How a three-helix minibinder meets a DUF1284 protein, one candidate at a time

The target is a DUF1284 domain-containing protein from Lachnospiraceae, and the sequence shown may be only one domain of it. The binder is a minibinder of 71 residues.

Target sequence: MADKFRGHHIVCTSLYEGKGYSGAFCENMTAVVERLRKDPDEELLLVAEPDMICANCPNRTETNECVHNHNRVVNKDRRVIEFFGLEENRVYTYREMCRHARAAMNMDFFMENCGKCDWRKQGLCKYEDLLAQLDRCIEKE

Starting design: GNLSAKLKNLTSEEMQAIMALHDDFMLWMDEFAEENPGADIDDPEFQAGMKAFDRRFEELGEEILAARAAQ

The two are predicted to dock like this:
């Protein structure tokens, strides 16, 4: 019954502050983040999965893993899950995931995960804001 | 924004659809940066892609609202 939730989404939903590259992006992300923060005790199935493009890629094989781009996405999920001390294919609440993220988060991880992010280039992605968002999710209720 | 106010109380399916498009957008940006290491946010091709994805996000939001209205 728990909905799937990809590992790197812990980071991107926590970084979201209502700012982004476009109006429609912001409106969609606002809706997602509002759902997650409204009920942070909702249970989510933590996964490391390729996106829908990877799932249907004709070049995908068990060994080849849709070599060019899709291992990056799955590996990103796995690295985030491992760094936060969580386990793939287990149910957590959003609050629990935020607690793990808050406990593990440091400047090096933040810079590595936002260093290639266009948000940081625009000054939209700040370490202090991430910590504040995680704290709000943990303390809500 | 009017769209975000109308998109309140997302279902699980709706949330997953939004996040799938978000992931496509993030992947596109990563690939662009790798193929264009000197480009900045003002690059005309980057801006064109940004506008195309903005239209896709708008269309997805409207599709969600249309599906809700049909129920």

In the starting model, the binder lays three helices against the target. Near its first helix, Leu3 and Ser4 meet target Glu27, and Leu7 rests on target Ala31. The long second helix runs through the middle: Met15, Ile18 and Met19 lie against target Val32, while Asp23 forms a salt bridge with target Arg6. From the third helix, Asp54 and Phe57 reach target Ala24.

Every structure and every effect on binding described here comes from a structure prediction model, not from a laboratory test. Each candidate carries one or more mutations and is compared with the parent sequence, meaning the best design so far. At first, that is the starting design.

What does glutamate in place of Ala39, in the loop between the second and third helices, do?

Result: it is predicted to leave binding about where it was, so the parent sequence stays. Ala39 has no steady contact with the target, and the new glutamate only grazes target Lys121. The charges are opposite, but the side chain probably sits too far out to use them.

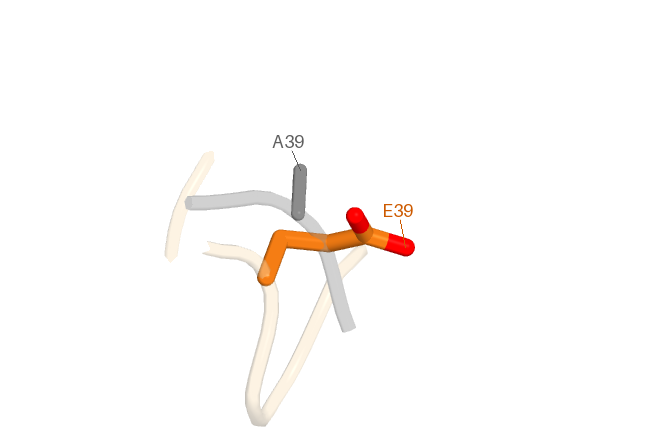
Glutamate in place of binder Ala39, with the old side chain gray, the new one orange and the target blue, though no target residue is close enough to be drawn. These views use one predicted model apiece and draw its polar contacts as dashes; the text counts only contacts that most of the models share.

What follows from asparagine in place of Asp24, on the second helix?

Result: the prediction shows no real change, and the parent sequence is kept. Asp24 sits near target Asp51, a pairing of like charges. Asparagine removes that charge but makes only faint contacts, with target Ile53 among others. Any relief is probably small, and binder Asn9 also loses its hydrogen bond to target Lys38.

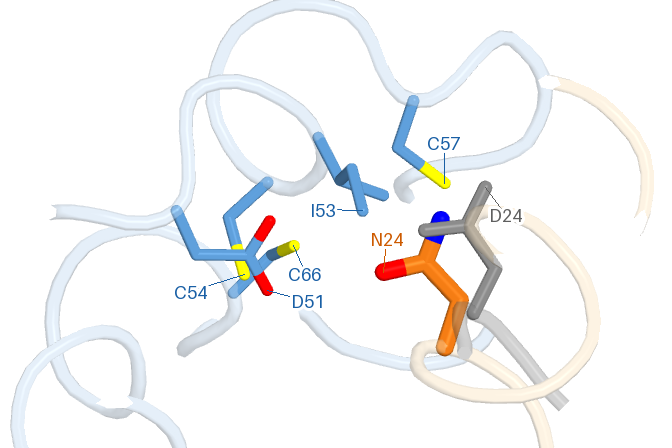
Asparagine in place of binder Asp24, near target Asp51, Ile53 and Cys54.

How does arginine in place of Lys8, just after the first helix, compare?

Result: it comes out level in the prediction, and the parent sequence stands. Lys8 forms a salt bridge with target Glu34, whereas the arginine only brushes that residue in this model. Both side chains are positive, which may be why the swap costs little.

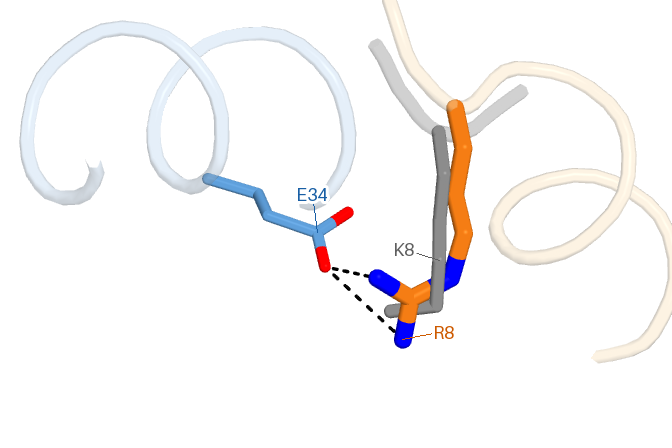
Arginine in place of binder Lys8, beside target Glu34.

Now take three mutations together: arginine in place of Lys8, glutamate in place of Ala39, and serine in place of Gly61 near the end of the third helix. Where does this candidate land?

Result: it comes out ahead in the prediction and becomes the new parent sequence. Arg8 now holds the salt bridge with target Glu34, Glu39 still has no steady contact, and Ser61 gains a hydrogen bond to target Asn28. The first two mutations were each neutral alone, so the polar serine is a likely contributor, but it is never tested by itself.

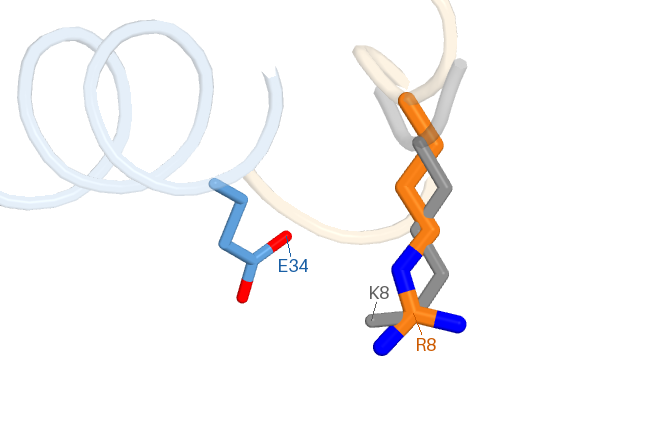
Arginine in place of binder Lys8 in the triple candidate, beside target Glu34.

What if the second helix takes glutamate in place of Ser12, methionine in place of Phe25, and glutamate in place of Asp30?

Result: this trio is predicted to boost binding, and it is carried forward as the parent sequence. Glu12 trades the serine's hydrogen bonds to target Asp3 and Arg35 for one to the backbone of target Lys4. Met25 keeps the packing on target Phe25. Glu30 gains a salt bridge with target Lys76, an attraction of opposite charges that may help, though the three effects cannot be separated.

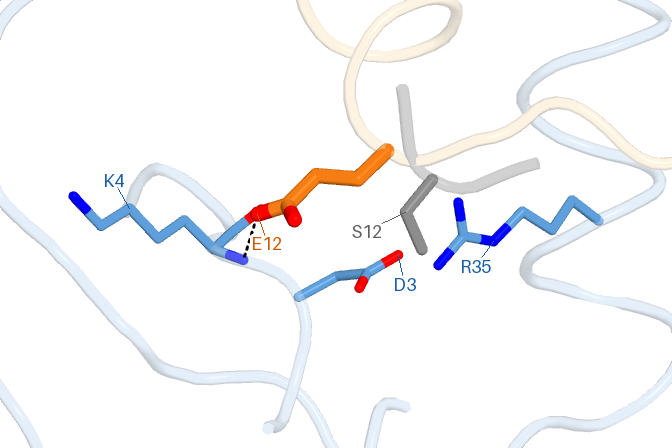
Glutamate in place of binder Ser12, near target Asp3, Lys4 and Arg35.

How does the design respond to proline in place of Glu12, at the start of the second helix?

Result: it comes out behind in the prediction, so the parent sequence is unchanged. Packing on target Asp3 survives, but the hydrogen bond to the backbone of target Lys4 is gone. Proline's side chain has no polar group to replace it, which is a plausible reason for the loss.

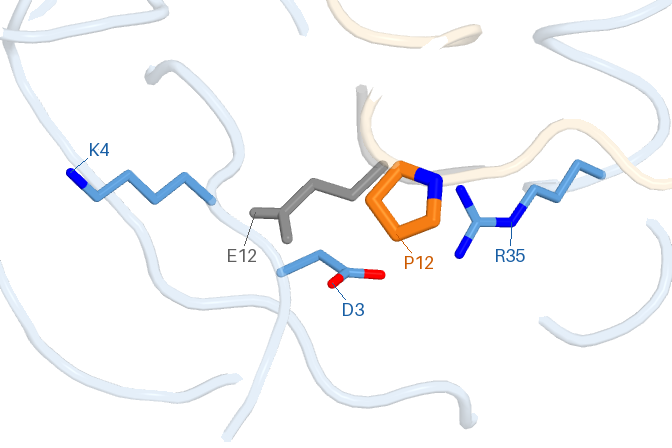
Proline in place of binder Glu12, near target Asp3, Lys4 and Arg35.

Consider histidine in place of Leu7, lysine in place of Glu12, and arginine in place of Glu30. What does the model make of them together?

Result: the candidate falls far behind in the prediction, and the parent sequence stays. The model no longer places the binder with confidence, so there are no new contacts to interpret. In the parent, Leu7 packs on target Asn28 and Ala31, and Glu30 pairs with target Lys76. An arginine there would put like charges together, which may contribute, but the blame cannot be divided.

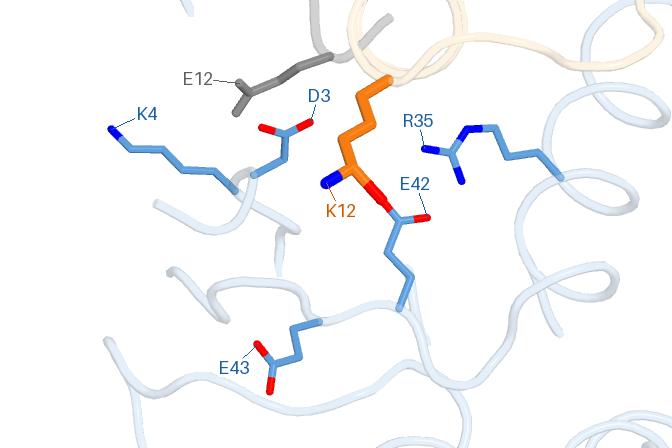
Lysine in place of binder Glu12, with target Asp3, Lys4, Arg35, Glu42 and Glu43 drawn.

Is phenylalanine in place of Met15, on the second helix, any different from the methionine?

Result: hardly, since predicted binding is about the same and the parent sequence remains. Phenylalanine keeps the packing on target Val32, Arg35 and Leu36 and adds target Phe5. Both side chains are large and greasy, which probably explains why either is accepted. The extra contact brings no predicted gain.

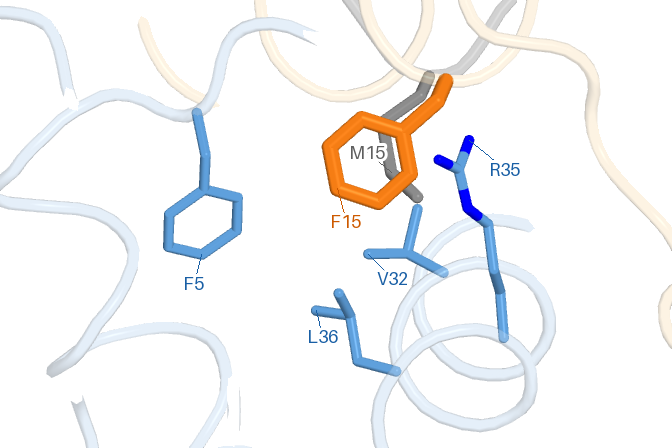
Phenylalanine in place of binder Met15, near target Phe5, Val32, Arg35 and Leu36.

What happens with glutamate in place of Asp23, in the middle of the second helix?

Result: this single mutation is predicted to diminish binding severely, and it is not kept. The salt bridge with target Arg6 and the hydrogen bond to target His8 remain, but the hydrogen bond to target His9 and the packing on it disappear. The charge is the same, so the longer side chain may simply fit less well.

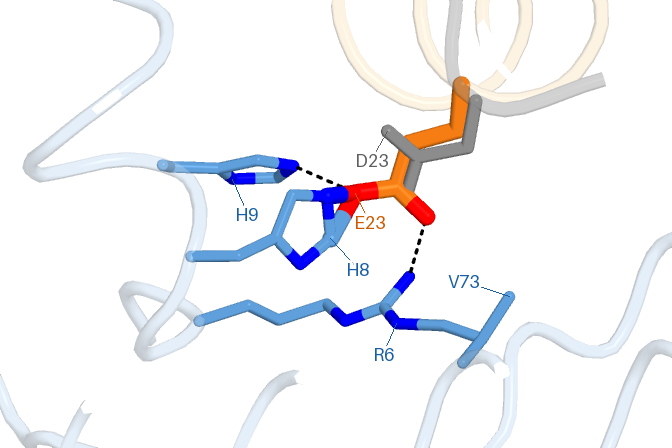
Glutamate in place of binder Asp23, near target Arg6, His8, His9 and Val73.

And arginine in place of Asp23, serine in place of Ala33, and glutamate in place of Asp54?

Result: the set comes out far behind in the prediction, leaving the parent sequence as it was. Arg23 now sits close to target Arg6, so a salt bridge has become a meeting of like charges, a likely part of the trouble. Ser33 loses the alanine's packing on target Trp119, while Glu54 keeps its hydrogen bonds to the backbone of target Ala24 and Phe25. No single mutation can be held responsible.

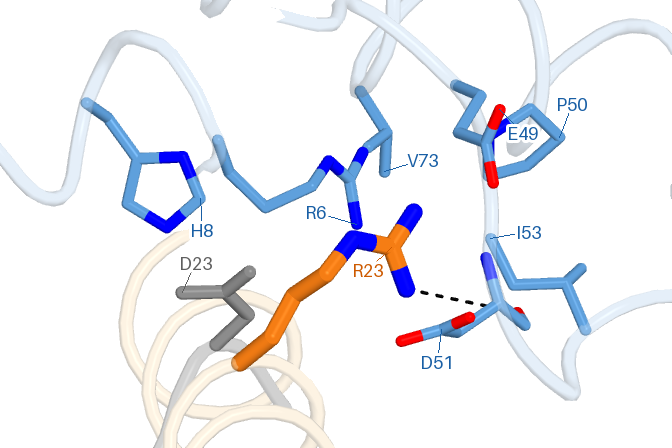
Arginine in place of binder Asp23, near target Arg6, His8, Asp51 and Val73.

Try lysine in place of Ser4 on the first helix, with arginine in place of Ala20 and phenylalanine in place of Glu30 on the second. Does the interface hold?

Result: predicted binding drops sharply, and the parent sequence is retained. The binder shifts on the target. Lys4 loses the serine's contacts with target Glu27 and Thr30, Arg20 loses packing on target Asp51, and Phe30 packs on target Arg72 but gives up the salt bridge with target Lys76. An uncharged ring cannot replace that salt bridge, though the shift blurs each mutation's share.

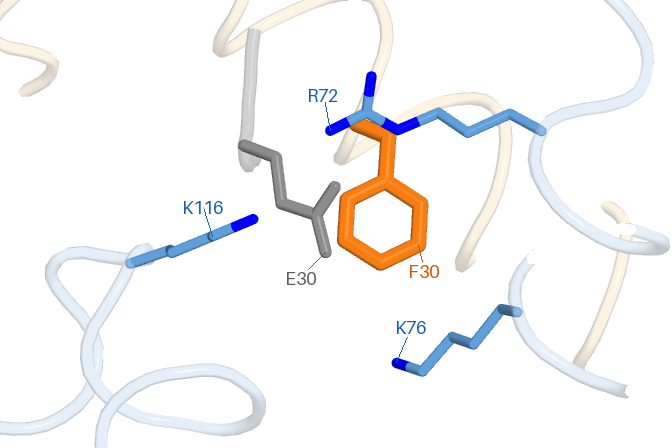
Phenylalanine in place of binder Glu30, near target Arg72, Lys76 and Lys116.

What does methionine in place of Leu10, in the loop before the second helix, change?

Result: it comes out behind in the prediction, and the parent sequence holds. Methionine still packs on target Ala31 and Val32, but the binder's backbone hydrogen bond to target Arg35 is missing. Since both side chains are greasy, the difference may lie in how each settles the loop.

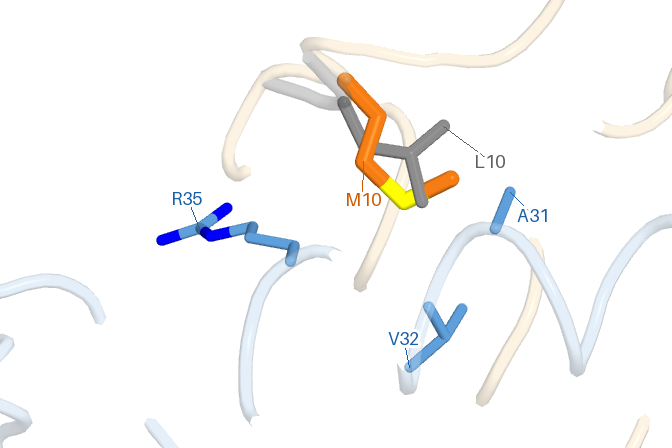
Methionine in place of binder Leu10, near target Ala31, Val32 and Arg35.

How about aspartate in place of Glu31, on the second helix?

Result: it is predicted to boost binding and becomes the new parent sequence. Glu31 only skims target Arg72, while Asp31 forms a salt bridge with it. Binder Glu34 loses its own salt bridge to the same arginine, so the contacts show an exchange more than a clear gain. The shorter acid may suit this spot better.

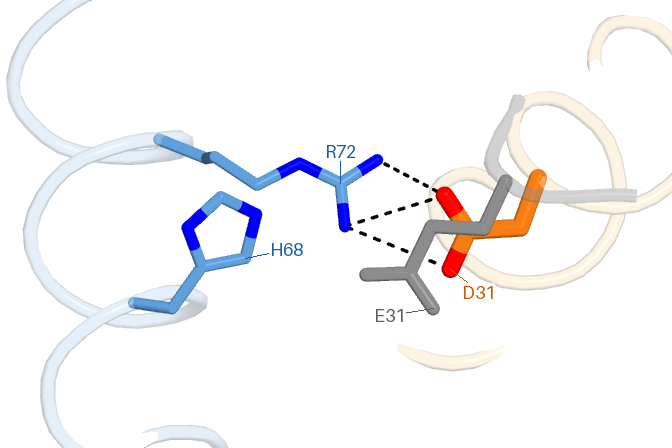
Aspartate in place of binder Glu31, near target His68 and Arg72.

What comes of alanine in place of Leu10, phenylalanine in place of Met26, and leucine in place of Phe57 on the third helix?

Result: the candidate lands far behind in the prediction and is dropped. Ala10 and Leu57 largely keep their target contacts, and Phe26 gains packing on target Tyr21 and Phe25. Elsewhere, Gly1 and Ser4 lose backbone hydrogen bonds to target Glu27. Smaller greasy side chains at 10 and 57 may fill the interface less well, but the contacts do not fully explain so large a fall.

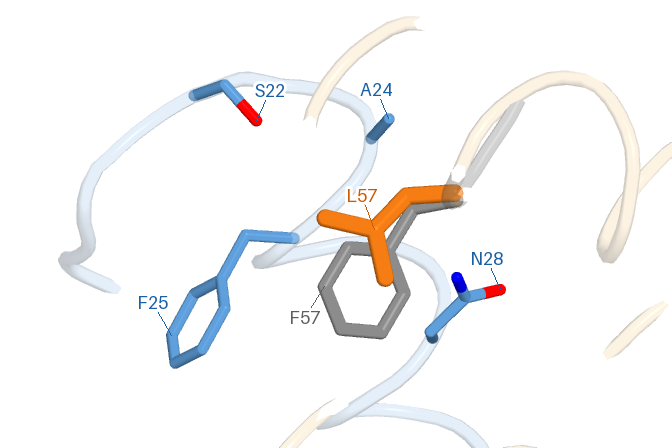
Leucine in place of binder Phe57, near target Ser22, Ala24, Phe25 and Asn28.

Next come methionine in place of Glu12, threonine in place of Met26, and phenylalanine in place of Leu27, all on the second helix. What is their combined effect?

Result: together they are predicted to diminish binding, and the parent sequence stays. Met12 still packs on target Asp3 but loses the hydrogen bond to the backbone of target Lys4, which a greasy side chain cannot make. Thr26 finds little to touch, and Phe27 keeps target Arg72 and Val73 but loses Asn69. Their shares remain unknown.

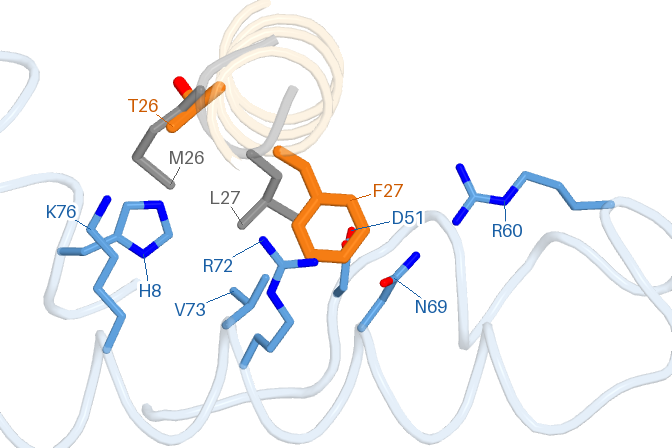
Phenylalanine in place of binder Leu27 and threonine in place of Met26, near target Asn69, Arg72, Val73 and Lys76.

Where do alanine in place of Met26, proline in place of Ile41 in the loop, and isoleucine in place of Phe46 on the third helix leave the design?

Result: about level in the prediction, with the parent sequence unchanged. Positions 26 and 46 have no steady target contact before or after. Pro41 gives up packing on target Trp119 and Gln122, which suggests that this edge contact counts for little, unless another mutation offsets its loss.

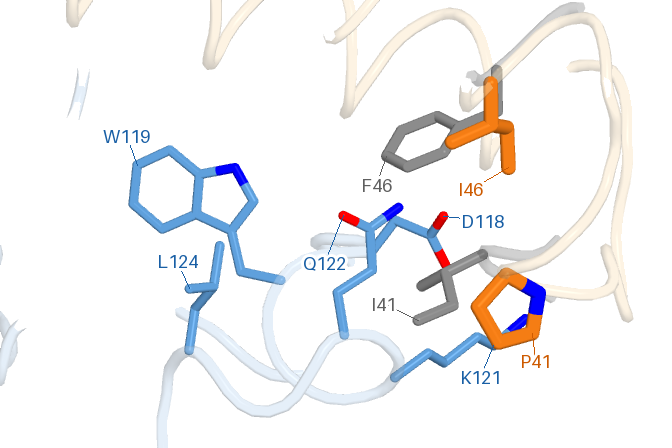
Proline in place of binder Ile41 and isoleucine in place of Phe46, near target Trp119, Lys121 and Gln122.

Finally, what do lysine in place of Ser4, tyrosine in place of Asp40 in the loop, and tyrosine in place of Ser61 do together?

Result: they come out behind in the prediction, and the parent sequence remains. Lys4 again loses touch with target Glu27 and Thr30. Tyr40 barely reaches target Asp118, and Tyr61 packs on target Glu27 but loses the serine's hydrogen bond to target Asn28. The bulkier tyrosine may not fit that spot, though no one mutation can be singled out.

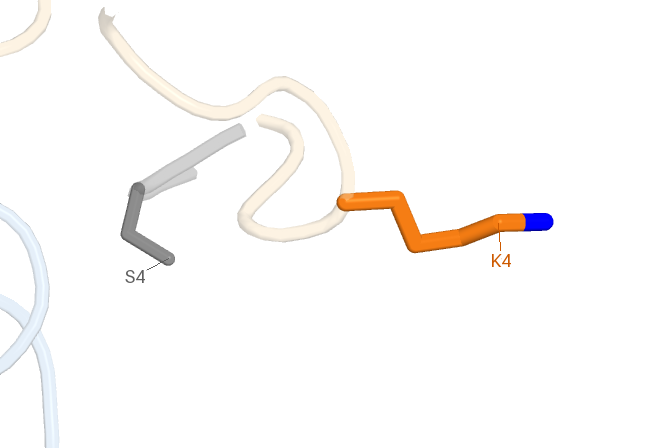
Lysine in place of binder Ser4, with the old binder laid onto the new pose and no target residue close enough to be drawn.

The overall best is therefore the parent sequence that gained aspartate at position 31. It carries seven mutations: Arg8, Glu12, Met25, Glu30, Asp31, Glu39 and Ser61. It is predicted to bind far better than the starting design, with a confidently modelled interface.

Final design: GNLSAKLRNLTEEEMQAIMALHDDMMLWMEDFAEENPGEDIDDPEFQAGMKAFDRRFEELSEEILAARAAQ

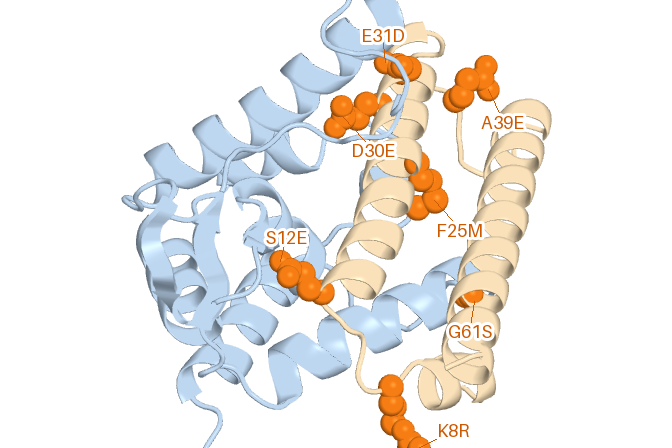
The whole final complex, with the target pale blue, the binder pale orange, and the side chains that differ from the start shown as orange spheres.

What does this target want from a binder? The predictions favor acids on the second helix, facing the target's positive residues. Position 23 calls for aspartate, near target Arg6, His8 and His9: glutamate alone does far worse, and arginine fails in company. Glutamate at 30 and aspartate at 31 suit target Arg72 and Lys76, though only the change at 31 is tested alone. At 12, glutamate is favored for its reach to the backbone of target Lys4; proline alone falls behind, as do groups containing lysine or methionine.

Greasy side chains belong at 7, 10, 15, 18, 19, 27 and 57, against the patch around target Asn28, Ala31 and Val32 and nearby Val73. Leucine is preferred over methionine at 10, while 15 accepts methionine or phenylalanine. Positions 18 and 19 are never varied, so their role rests on contacts alone. Small serines look suitable at 4, near target Glu27, and at 61, near target Asn28, but the evidence comes from grouped mutations.

The predictions advise against positive charge near target Arg6 or Lys76, and against lysine at 4, even though target Glu27 is acidic. Positions 8, 24 and 39 tolerate the single changes tried, so they offer little leverage by themselves.